# Fitting a minibinder to a bacterial SAP domain-containing protein

How do you grip a surface that is both aromatic and charged? This site on a bacterial SAP domain-containing protein offers a loop rich in tyrosines, flanked by helices bearing lysine, arginine and glutamate. A partner has to cover the rings while leaving nearby polar groups either in water or suitably paired.

Target sequence: MLESRPEFKDIKSFEEFNKYYWYREELSKVCKSLGLEYRGTKKELNYIIEEYFKGNKIKKIFKE

The starting minibinder, 92 residues long: QSFYDFLLNQNNPMIRILALYAMGGAFGGKSKKDFLKLLKKVRKPPPGATPTAAEKKFDKLAEEIILKYPIGKVPEKDLKDLLNINKRIDSQ

Modelled complex:
């Protein structure tokens, strides 16, 4: 039986999050909804979400 | 240290699934259809999400690989092409 990807709010760990494929736009929306930095490359956004599950909130990255 | 070990450790689950497909499937006798279902399970597009052109190209190539080749007989070139597209996606 094919199961839907869960909503982000129902995901409890980065290991679970990383079972699914997320488009960059989706990662940005997740970060924005959490009050985190949401502008960045897909690699940067994945890092921000991984840190979020560790309890670290990256809200801004100073450029310069 | 092998090419397939590298693929199995990628953050992109579609690459991990294709690595398993390419290795010949030591996972409970999964069929070609089972691998296509796994791709759909991990990739289910939510309403309103807009993939980039590179993301669309990746998705299409991943599905085409499973459709085109038998389990265990995927050319490494096709997997390297996917990796290159994924690297481009990650940097955007």
């Amino acid at each position: 039986m094919l199961e839907s990807r869960p909503e982000f709010k129902d995901i409890k760990s980065f290991e679970e999050f990383n079972k699914y494929y997320w488009y960059r736009e989706e990662l940005s929306k997740v970060c924005k909804s959490l009050g985190l930095e949401y502008r960045g490359t897909k690699k940067e956004l994945n890092y921000i979400i991984e840190e979020y599950f560790k309890g670290n909130k990256i809200k801004k990255i100073f450029k310069e | 240290q092998s090419f397939y070990d590298f693929l199995l450790n990628q953050n992109n689950p579609m690459i991990r699934i294709l690595a398993l497909y390419a290795m010949g499937g030591a996972f409970g006798g999964k069929s070609k259809k089972d691998f296509l279902k796994l791709l759909k399970k991990v990739r289910k597009p939510p309403p309103g999400a807009t993939p980039t052109a590179a993301e669309k190209k990746f998705d299409k190539l991943a599905e085409e690989i499973i459709l085109k080749y038998p389990i265990g007989k995927v050319p490494e070139k096709d997997l390297k092409d996917l990796l290159n597209i994924n690297k481009r996606i990650d940097s955007q």

Every structure and binding effect described here is predicted by computation, not measured. Each step mutates the best binder so far, called the incumbent, and is judged against it.

## Step 1: p.Pro13Ala

Binder Pro13, in helix 2, rests against target Lys19, Tyr20 and Tyr21. What happens when its ring gives way to a methyl group?

Result: Predicted affinity is about the same, and the incumbent stays. Ala13 touches only target Tyr20, suggesting that proline's broader contact brings little net benefit.

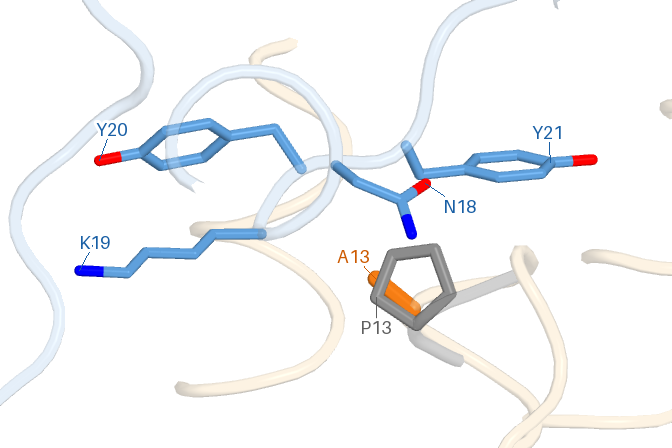
Binder p.Pro13Ala, with the old side chain gray and the new one orange, beside target Asn18, Lys19, Tyr20 and Tyr21 in blue. Each close-up shows one of several predicted models, with close polar atoms joined by dashes; a bond that most other predictions lack is treated as absent in the text.

## Step 2: p.Asp59Ser

From helix 4, binder Asp59 hydrogen-bonds to target Tyr23. How does a shorter, neutral serine compare?

Result: Computed binding goes down, so aspartate stays. Ser59 makes no lasting target contact, and binder Arg43 loses its packing against target Tyr21. Serine probably cannot reach the tyrosine hydroxyl, for which a carboxylate is a good acceptor.

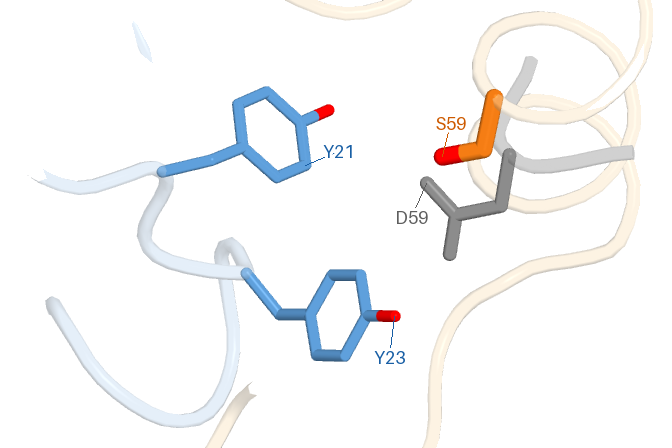
Binder p.Asp59Ser with target Tyr21 and Tyr23.

## Step 3: p.Lys40Phe

Binder Lys40, in helix 3, has no consistent contact with the target. What does an aromatic ring do here?

Result: The predicted effect is neutral, and the mutation is not kept. Phe40 also finds no steady partner, so its hydrophobic surface apparently goes unused.

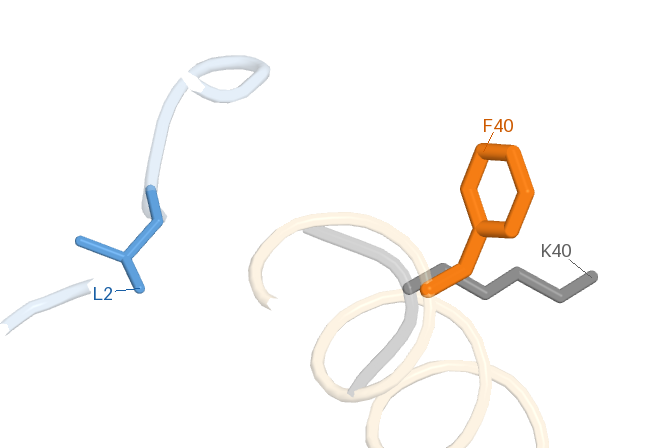
Binder p.Lys40Phe with target Leu2.

## Step 4: p.Lys37Gln

Also in helix 3, binder Lys37 only grazes target Leu2. Does its charge matter?

Result: Computed binding hardly moves, leaving the incumbent in place. Gln37 has no persistent target contact, as might be expected at the fringe of an interface.

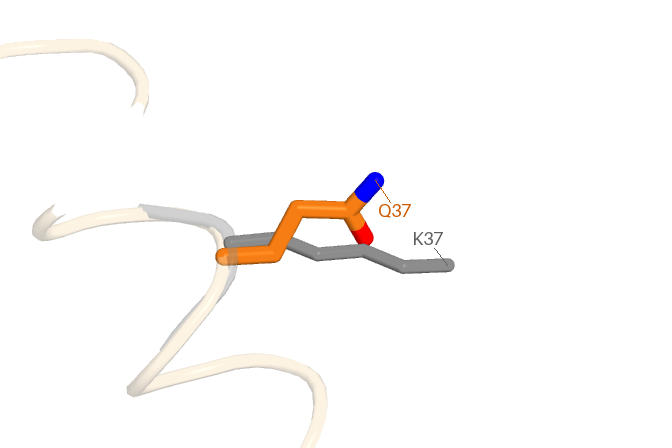
Binder p.Lys37Gln, with no target residue near enough to draw.

## Step 5: p.Phe58Glu

Binder Phe58, in helix 4, brushes target Tyr21. What follows when a carboxylate replaces its ring?

Result: Predicted binding is weaker, and phenylalanine stays. The complex can no longer be modelled reliably. So faint a contact hardly explains the loss, but the ring may support the binder's own fold.

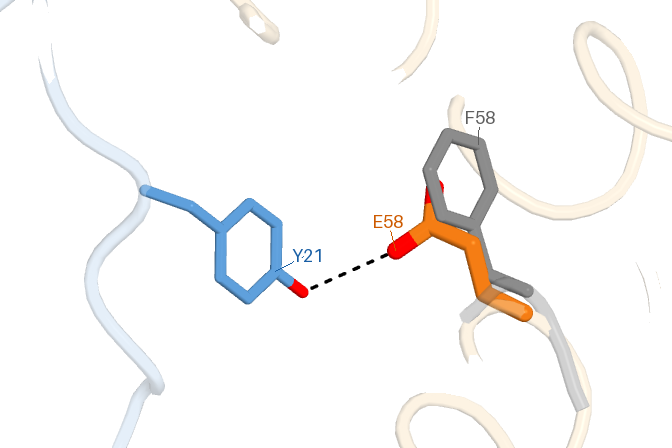
Binder p.Phe58Glu with target Tyr21.

## Step 6: p.Pro13Phe

Binder Pro13 lies against target Lys19, Tyr20 and Tyr21. How does phenylalanine fare beside those tyrosines?

Result: The predicted effect is negative, so the incumbent holds. Phe13 contacts target Lys19 and Tyr20. Binder Leu38 and Pro45 gain packing against target Leu2 and Tyr23, respectively, but binder Val42 loses its backbone hydrogen bond with target Tyr21. The bulky ring may shift how the proteins sit together.

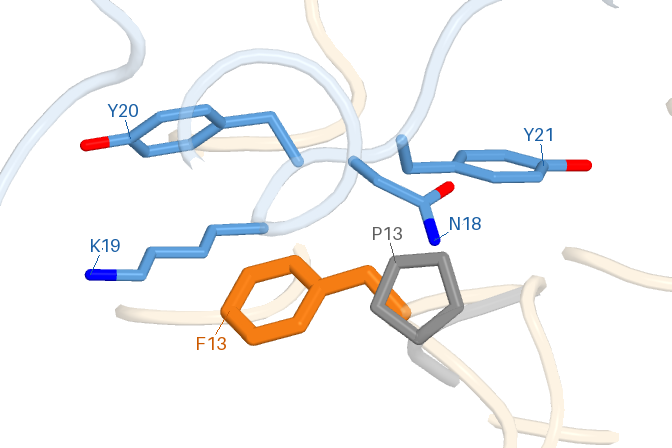
Binder p.Pro13Phe with target Asn18, Lys19, Tyr20 and Tyr21.

## Step 7: p.Pro51Ala

Pro51, in a binder loop, leans on target Tyr23. What changes with alanine?

Result: Predicted affinity is essentially level, and proline remains. Ala51 still meets target Tyr23, so this contact does not seem to require proline's ring.

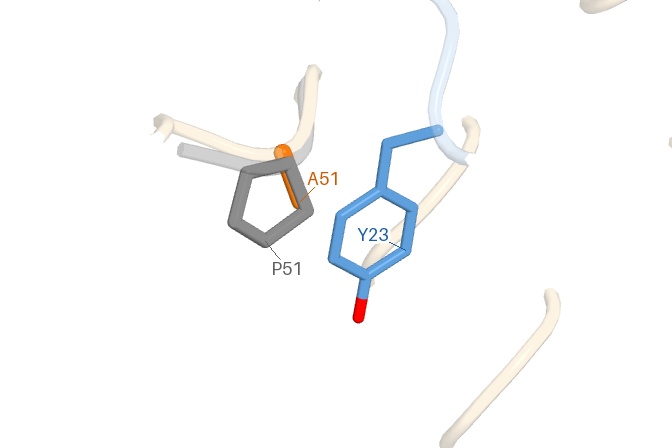
Binder p.Pro51Ala with target Tyr23.

## Step 8: p.Arg16Asn/p.Pro51Arg/p.Gln92Arg

Binder Arg16, in helix 2, hydrogen-bonds to the backbone of target Asn18, while binder Pro51 contacts target Tyr23. The binder's terminal Gln92 makes backbone hydrogen bonds with target Arg24 and Lys42. What comes of removing one arginine and adding two?

Result: Computed binding goes down sharply, and the set is dropped. No dependable arrangement of the complex emerges. A lost hydrogen bond or added positive charge near basic target residues could contribute, but the mutations cannot be judged separately.

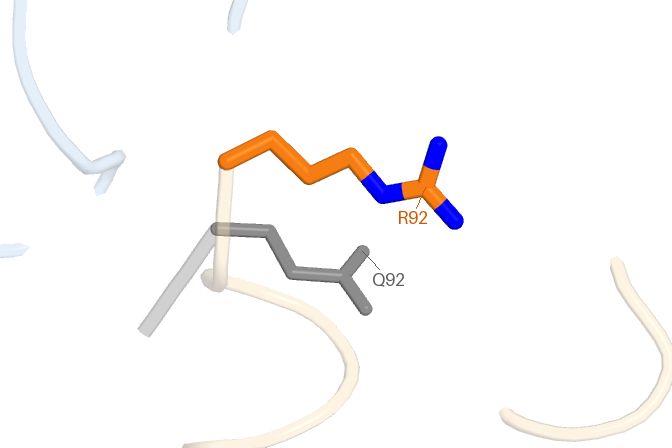
Binder p.Gln92Arg, with no target residue close enough to show.

## Step 9: p.Pro51Leu/p.Glu55Met/p.Phe58Tyr

Binder Pro51 contacts target Tyr23, and binder Phe58 skims target Tyr21. Binder Glu55, in helix 4, packs against target Tyr23, hydrogen-bonds to the backbone of target Arg24 and forms a salt bridge with target Lys42. How do leucine, methionine and tyrosine work together?

Result: Predicted affinity is much lower, with no trustworthy placement of the binder, and the incumbent stays. Methionine cannot reproduce glutamate's polar interactions, which is a plausible cause, though this step does not isolate it.

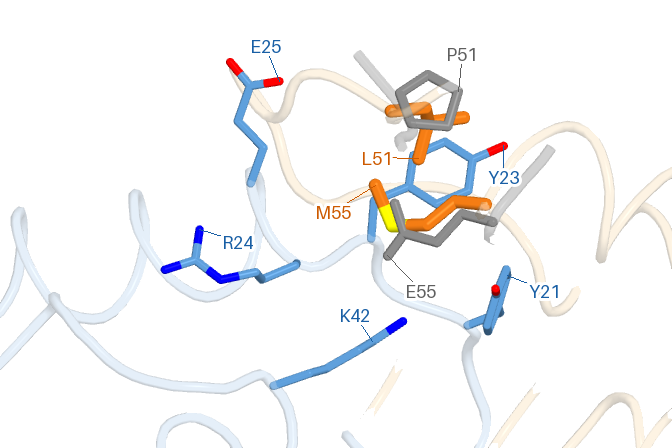
Binder p.Glu55Met and p.Pro51Leu, overlaid on the earlier design's pose, with target Tyr21, Tyr23, Arg24, Glu25 and Lys42.

## Step 10: p.Lys44Gln

Lys44, in a binder loop, lightly touches target Ser4 and Arg5. What does neutral glutamine do in its place?

Result: There is no clear change in predicted binding, and lysine stays. Gln44 grazes target Glu3 and Arg5, apparently trading one marginal arrangement for another.

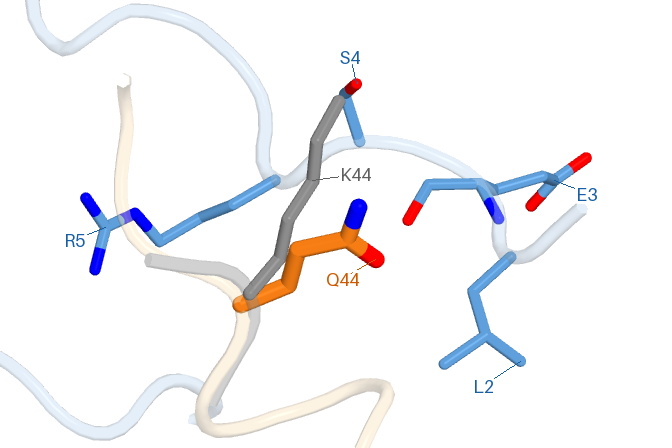
Binder p.Lys44Gln with target Leu2, Glu3, Ser4 and Arg5.

## Step 11: p.Pro13Glu

Binder Pro13 touches target Lys19 as well as Tyr20 and Tyr21. How does an acid fare next to that lysine?

Result: Predicted affinity is lower, and glutamate is rejected. Glu13 packs only against target Lys19. Binder Phe58 gains packing with target Tyr21, and binder Asp90 a backbone hydrogen bond to target Thr41. Taken with phenylalanine, this suggests that position 13 accommodates larger side chains poorly.

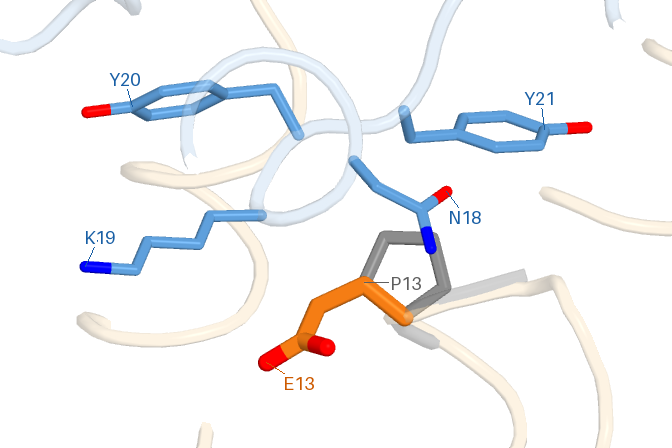
Binder p.Pro13Glu with target Asn18, Lys19, Tyr20 and Tyr21.

## Step 12: p.Lys44Gln/p.Glu55Arg/p.Asp90Glu

Binder Lys44 brushes target Ser4 and Arg5, and binder Glu55 engages target Tyr23, Arg24 and Lys42. In helix 5, binder Asp90 pairs backbone to backbone with target Lys43. What happens when one charge is removed, one reversed and one extended?

Result: The predicted effect is strongly negative, and none is kept. The binding geometry becomes uncertain. Binder Arg55 might repel target Lys42, although the other mutations may share responsibility.

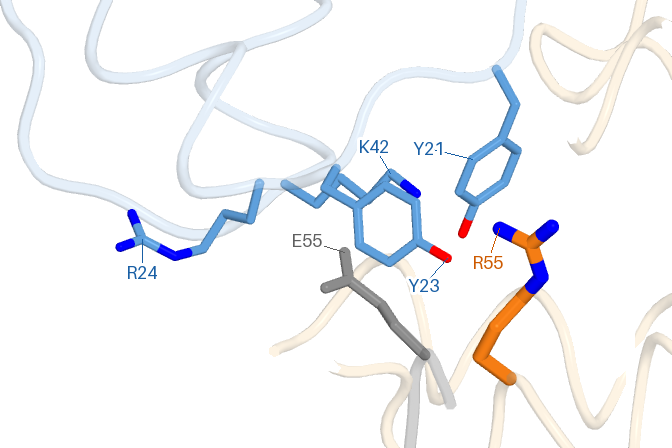
Binder p.Glu55Arg with target Tyr21, Tyr23, Arg24 and Lys42.

## Step 13: p.Gln92Trp

Binder Gln92 ends the chain with backbone hydrogen bonds to target Arg24 and Lys42. How does tryptophan sit there?

Result: Predicted binding is weaker, so glutamine remains. Trp92 keeps the bond with target Lys42 but loses the one to Arg24, perhaps because the large indole reorients the terminus.

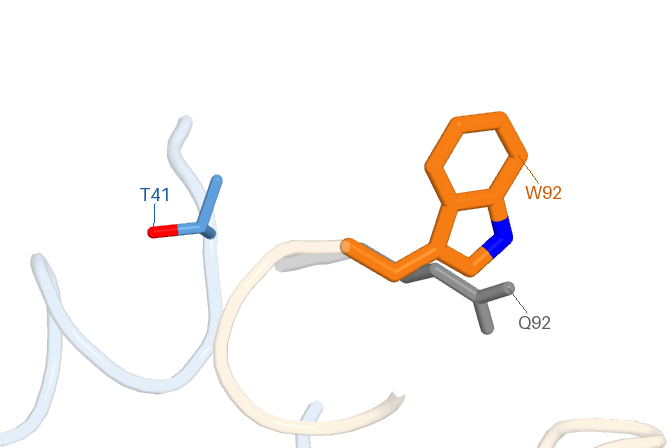
Binder p.Gln92Trp with target Thr41.

## Step 14: p.Arg43Glu

Arg43, in a binder loop, lies against target Tyr21. What does reversing its charge do?

Result: Computed binding goes down, and arginine stays. Glu43 only skims target Tyr21 and Tyr23. A long, cationic side chain probably suits an electron-rich ring better than a shorter anion does. Binder Asp90 gains a backbone hydrogen bond to target Thr41, evidently without making up the difference.

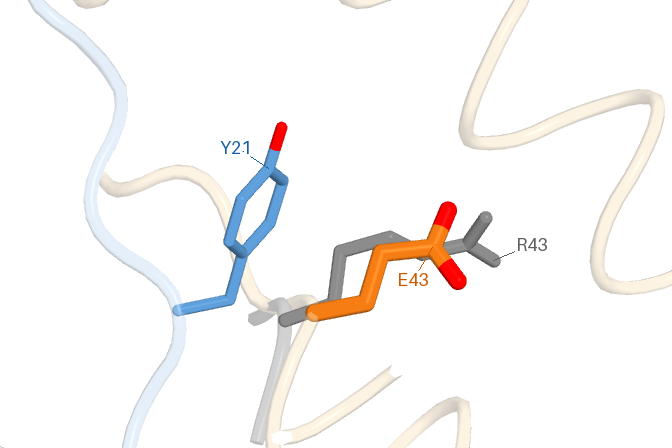
Binder p.Arg43Glu with target Tyr21.

## Step 15: p.Pro46Ala/p.Gly48Asp/p.Asp90Leu

In a binder loop, Pro46 rests on target Glu26, and Gly48 grazes target Glu25 and Lys29. Binder Asp90 shares a backbone hydrogen bond with target Lys43. What comes of trimming the proline, adding an acid to the loop and putting leucine in helix 5?

Result: Predicted affinity is higher, and all three mutations enter the new incumbent. Ala46 retains only a light touch on target Glu26, while Asp48 forms a salt bridge with target Lys29. Leu90 makes backbone hydrogen bonds with target Lys42 and Lys43 and packs against the latter. Both charge pairing and nonpolar contact with lysine's hydrocarbon stem could help, but no single mutation can be credited.

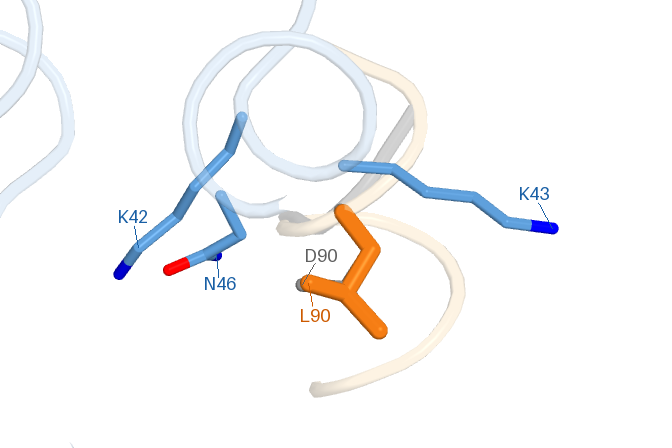
Binder p.Asp90Leu with target Lys42, Lys43 and Asn46.

## Step 16: p.Glu55Lys

Binder Glu55 still meets target Tyr23, the backbone of target Arg24 and the charge of target Lys42. What happens when it alone becomes lysine?

Result: Predicted binding is far weaker, and glutamate stays. The binder cannot be placed with confidence. Lysine's ammonium group cannot accept a backbone hydrogen bond and would face another positive charge, which likely explains the loss.

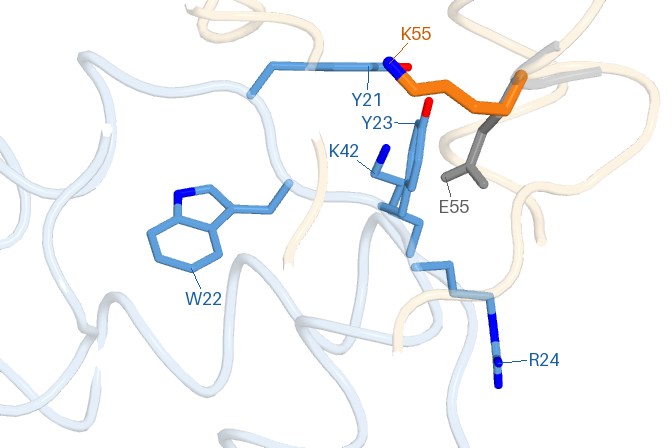
Binder p.Glu55Lys, overlaid on the earlier design's pose, with target Tyr21, Trp22, Tyr23, Arg24 and Lys42.

## Step 17: p.Pro13Ala

In the current incumbent, binder Pro13 still contacts target Lys19, Tyr20 and Tyr21. How does alanine behave in this background?

Result: Computed binding goes up, and Ala13 is carried forward. It again touches only target Tyr20, but now binder Lys41 gains a backbone hydrogen bond with target Arg5. The same mutation was neutral in step 1, so the small residue may permit an adjustment that pays off alongside the mutations from step 15.

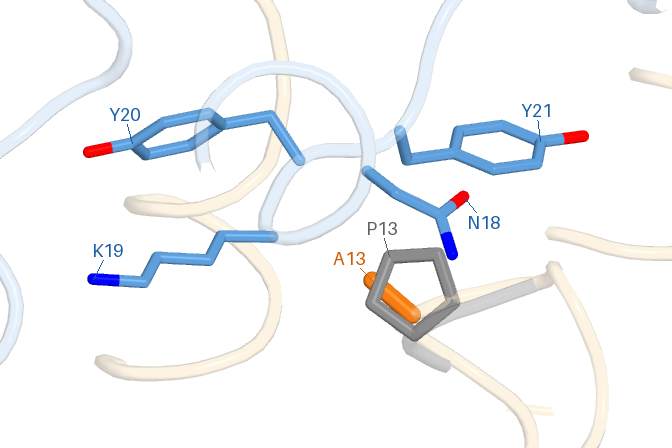
Binder p.Pro13Ala with target Asn18, Lys19, Tyr20 and Tyr21.

## Step 18: p.Asn12Met/p.Lys44Gln/p.Ser91Gln

Binder loop residues Asn12 and Lys44 now sit against target Tyr21 and Arg5, respectively, while binder Ser91, in helix 5, brushes target Thr41. What do a methionine and two glutamines bring?

Result: Predicted affinity is much lower, and the incumbent stands. Met12 leaves target Tyr21 and merely grazes target Asn18, to which binder Asn11 loses its hydrogen bond. Gln44 bonds to the backbone of target Glu3 and Arg5 and packs against target Ser4, while Gln91 still just touches target Thr41. Disruption around binder position 12 is a possible cause, though it is not isolated.

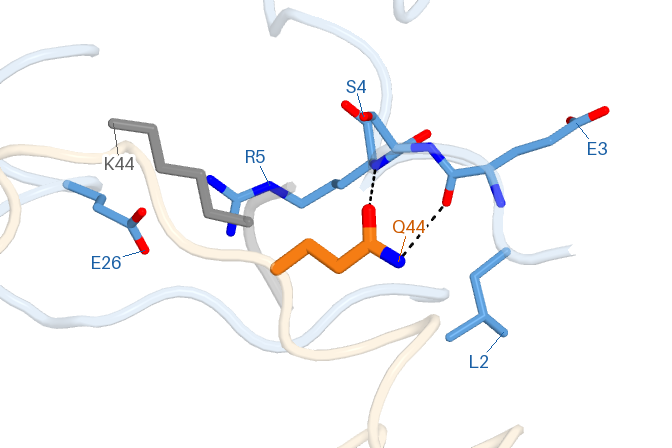
Binder p.Lys44Gln with target Leu2, Glu3, Ser4, Arg5 and Glu26.

## Step 19: p.Pro51Leu

Binder Pro51 continues to lean on target Tyr23. What does leucine do when introduced alone?

Result: The predicted effect is positive, and Leu51 joins the incumbent. It packs against target Tyr23, as binder Asp59 now does too, and binder Gln92 regains its backbone bond with target Lys42. Binder Ala49 loses contact with target Glu26, and binder Glu55 loses its salt bridge with target Lys42. Better coverage of the tyrosine may outweigh those losses. The outcome also suggests that leucine alone does not account for step 9.

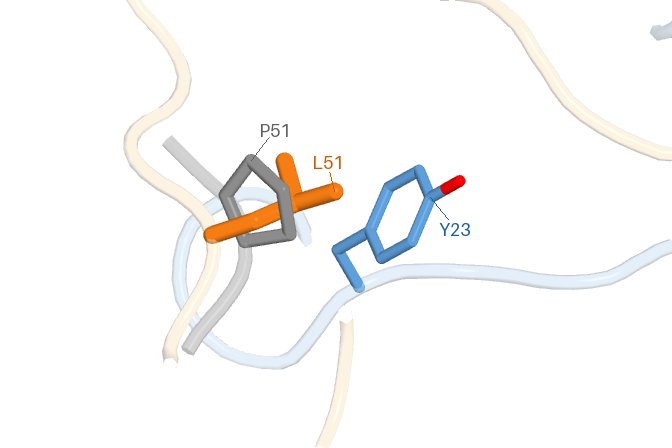
Binder p.Pro51Leu with target Tyr23.

## The final design: p.Pro13Ala/p.Pro46Ala/p.Gly48Asp/p.Pro51Leu/p.Asp90Leu

The incumbent after step 19 is the best design overall. Its predicted binding is far stronger than that of the starting design, and its interface is modelled with confidence.

Final sequence: QSFYDFLLNQNNAMIRILALYAMGGAFGGKSKKDFLKLLKKVRKPAPDATLTAAEKKFDKLAEEIILKYPIGKVPEKDLKDLLNINKRILSQ

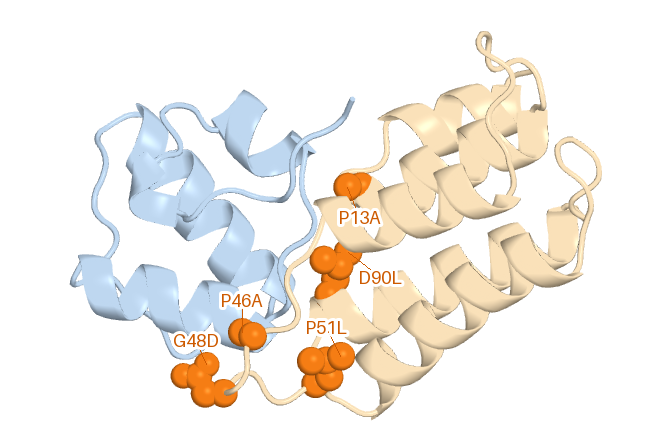
The final complex, with the target pale blue, the binder pale orange and the side chains that differ from the start as orange spheres.

## What this target wants from a binder

The predictions favor a binder that surrounds target Tyr21 and Tyr23. At target Tyr23, that means nonpolar leucine at binder position 51, a hydrogen-bonding aspartate at 59 and glutamate at 55. Binder Glu55 also bonds to the backbone of target Arg24, an interaction that survives in the final design while its salt bridge does not. Target Tyr21 is met by binder Asn12, Met14, Arg43 and the backbone of Val42. Nearby, binder position 13 is best kept small.

Around this core, the predictions favor binder Ala46, Asp48 and Leu90 as a set, placing an acid by target Lys29 and a nonpolar side chain along target Lys42 and Lys43. They also favor keeping binder Phe58 and Gln92.

The changes to avoid, by the same predictions, are positive charge at binder position 55, glutamate at 13, 43 or 58, bulky aromatics at 13 or 92, and shortening 59 to serine. A neutral mutation can be worth revisiting once other parts of the interface have changed.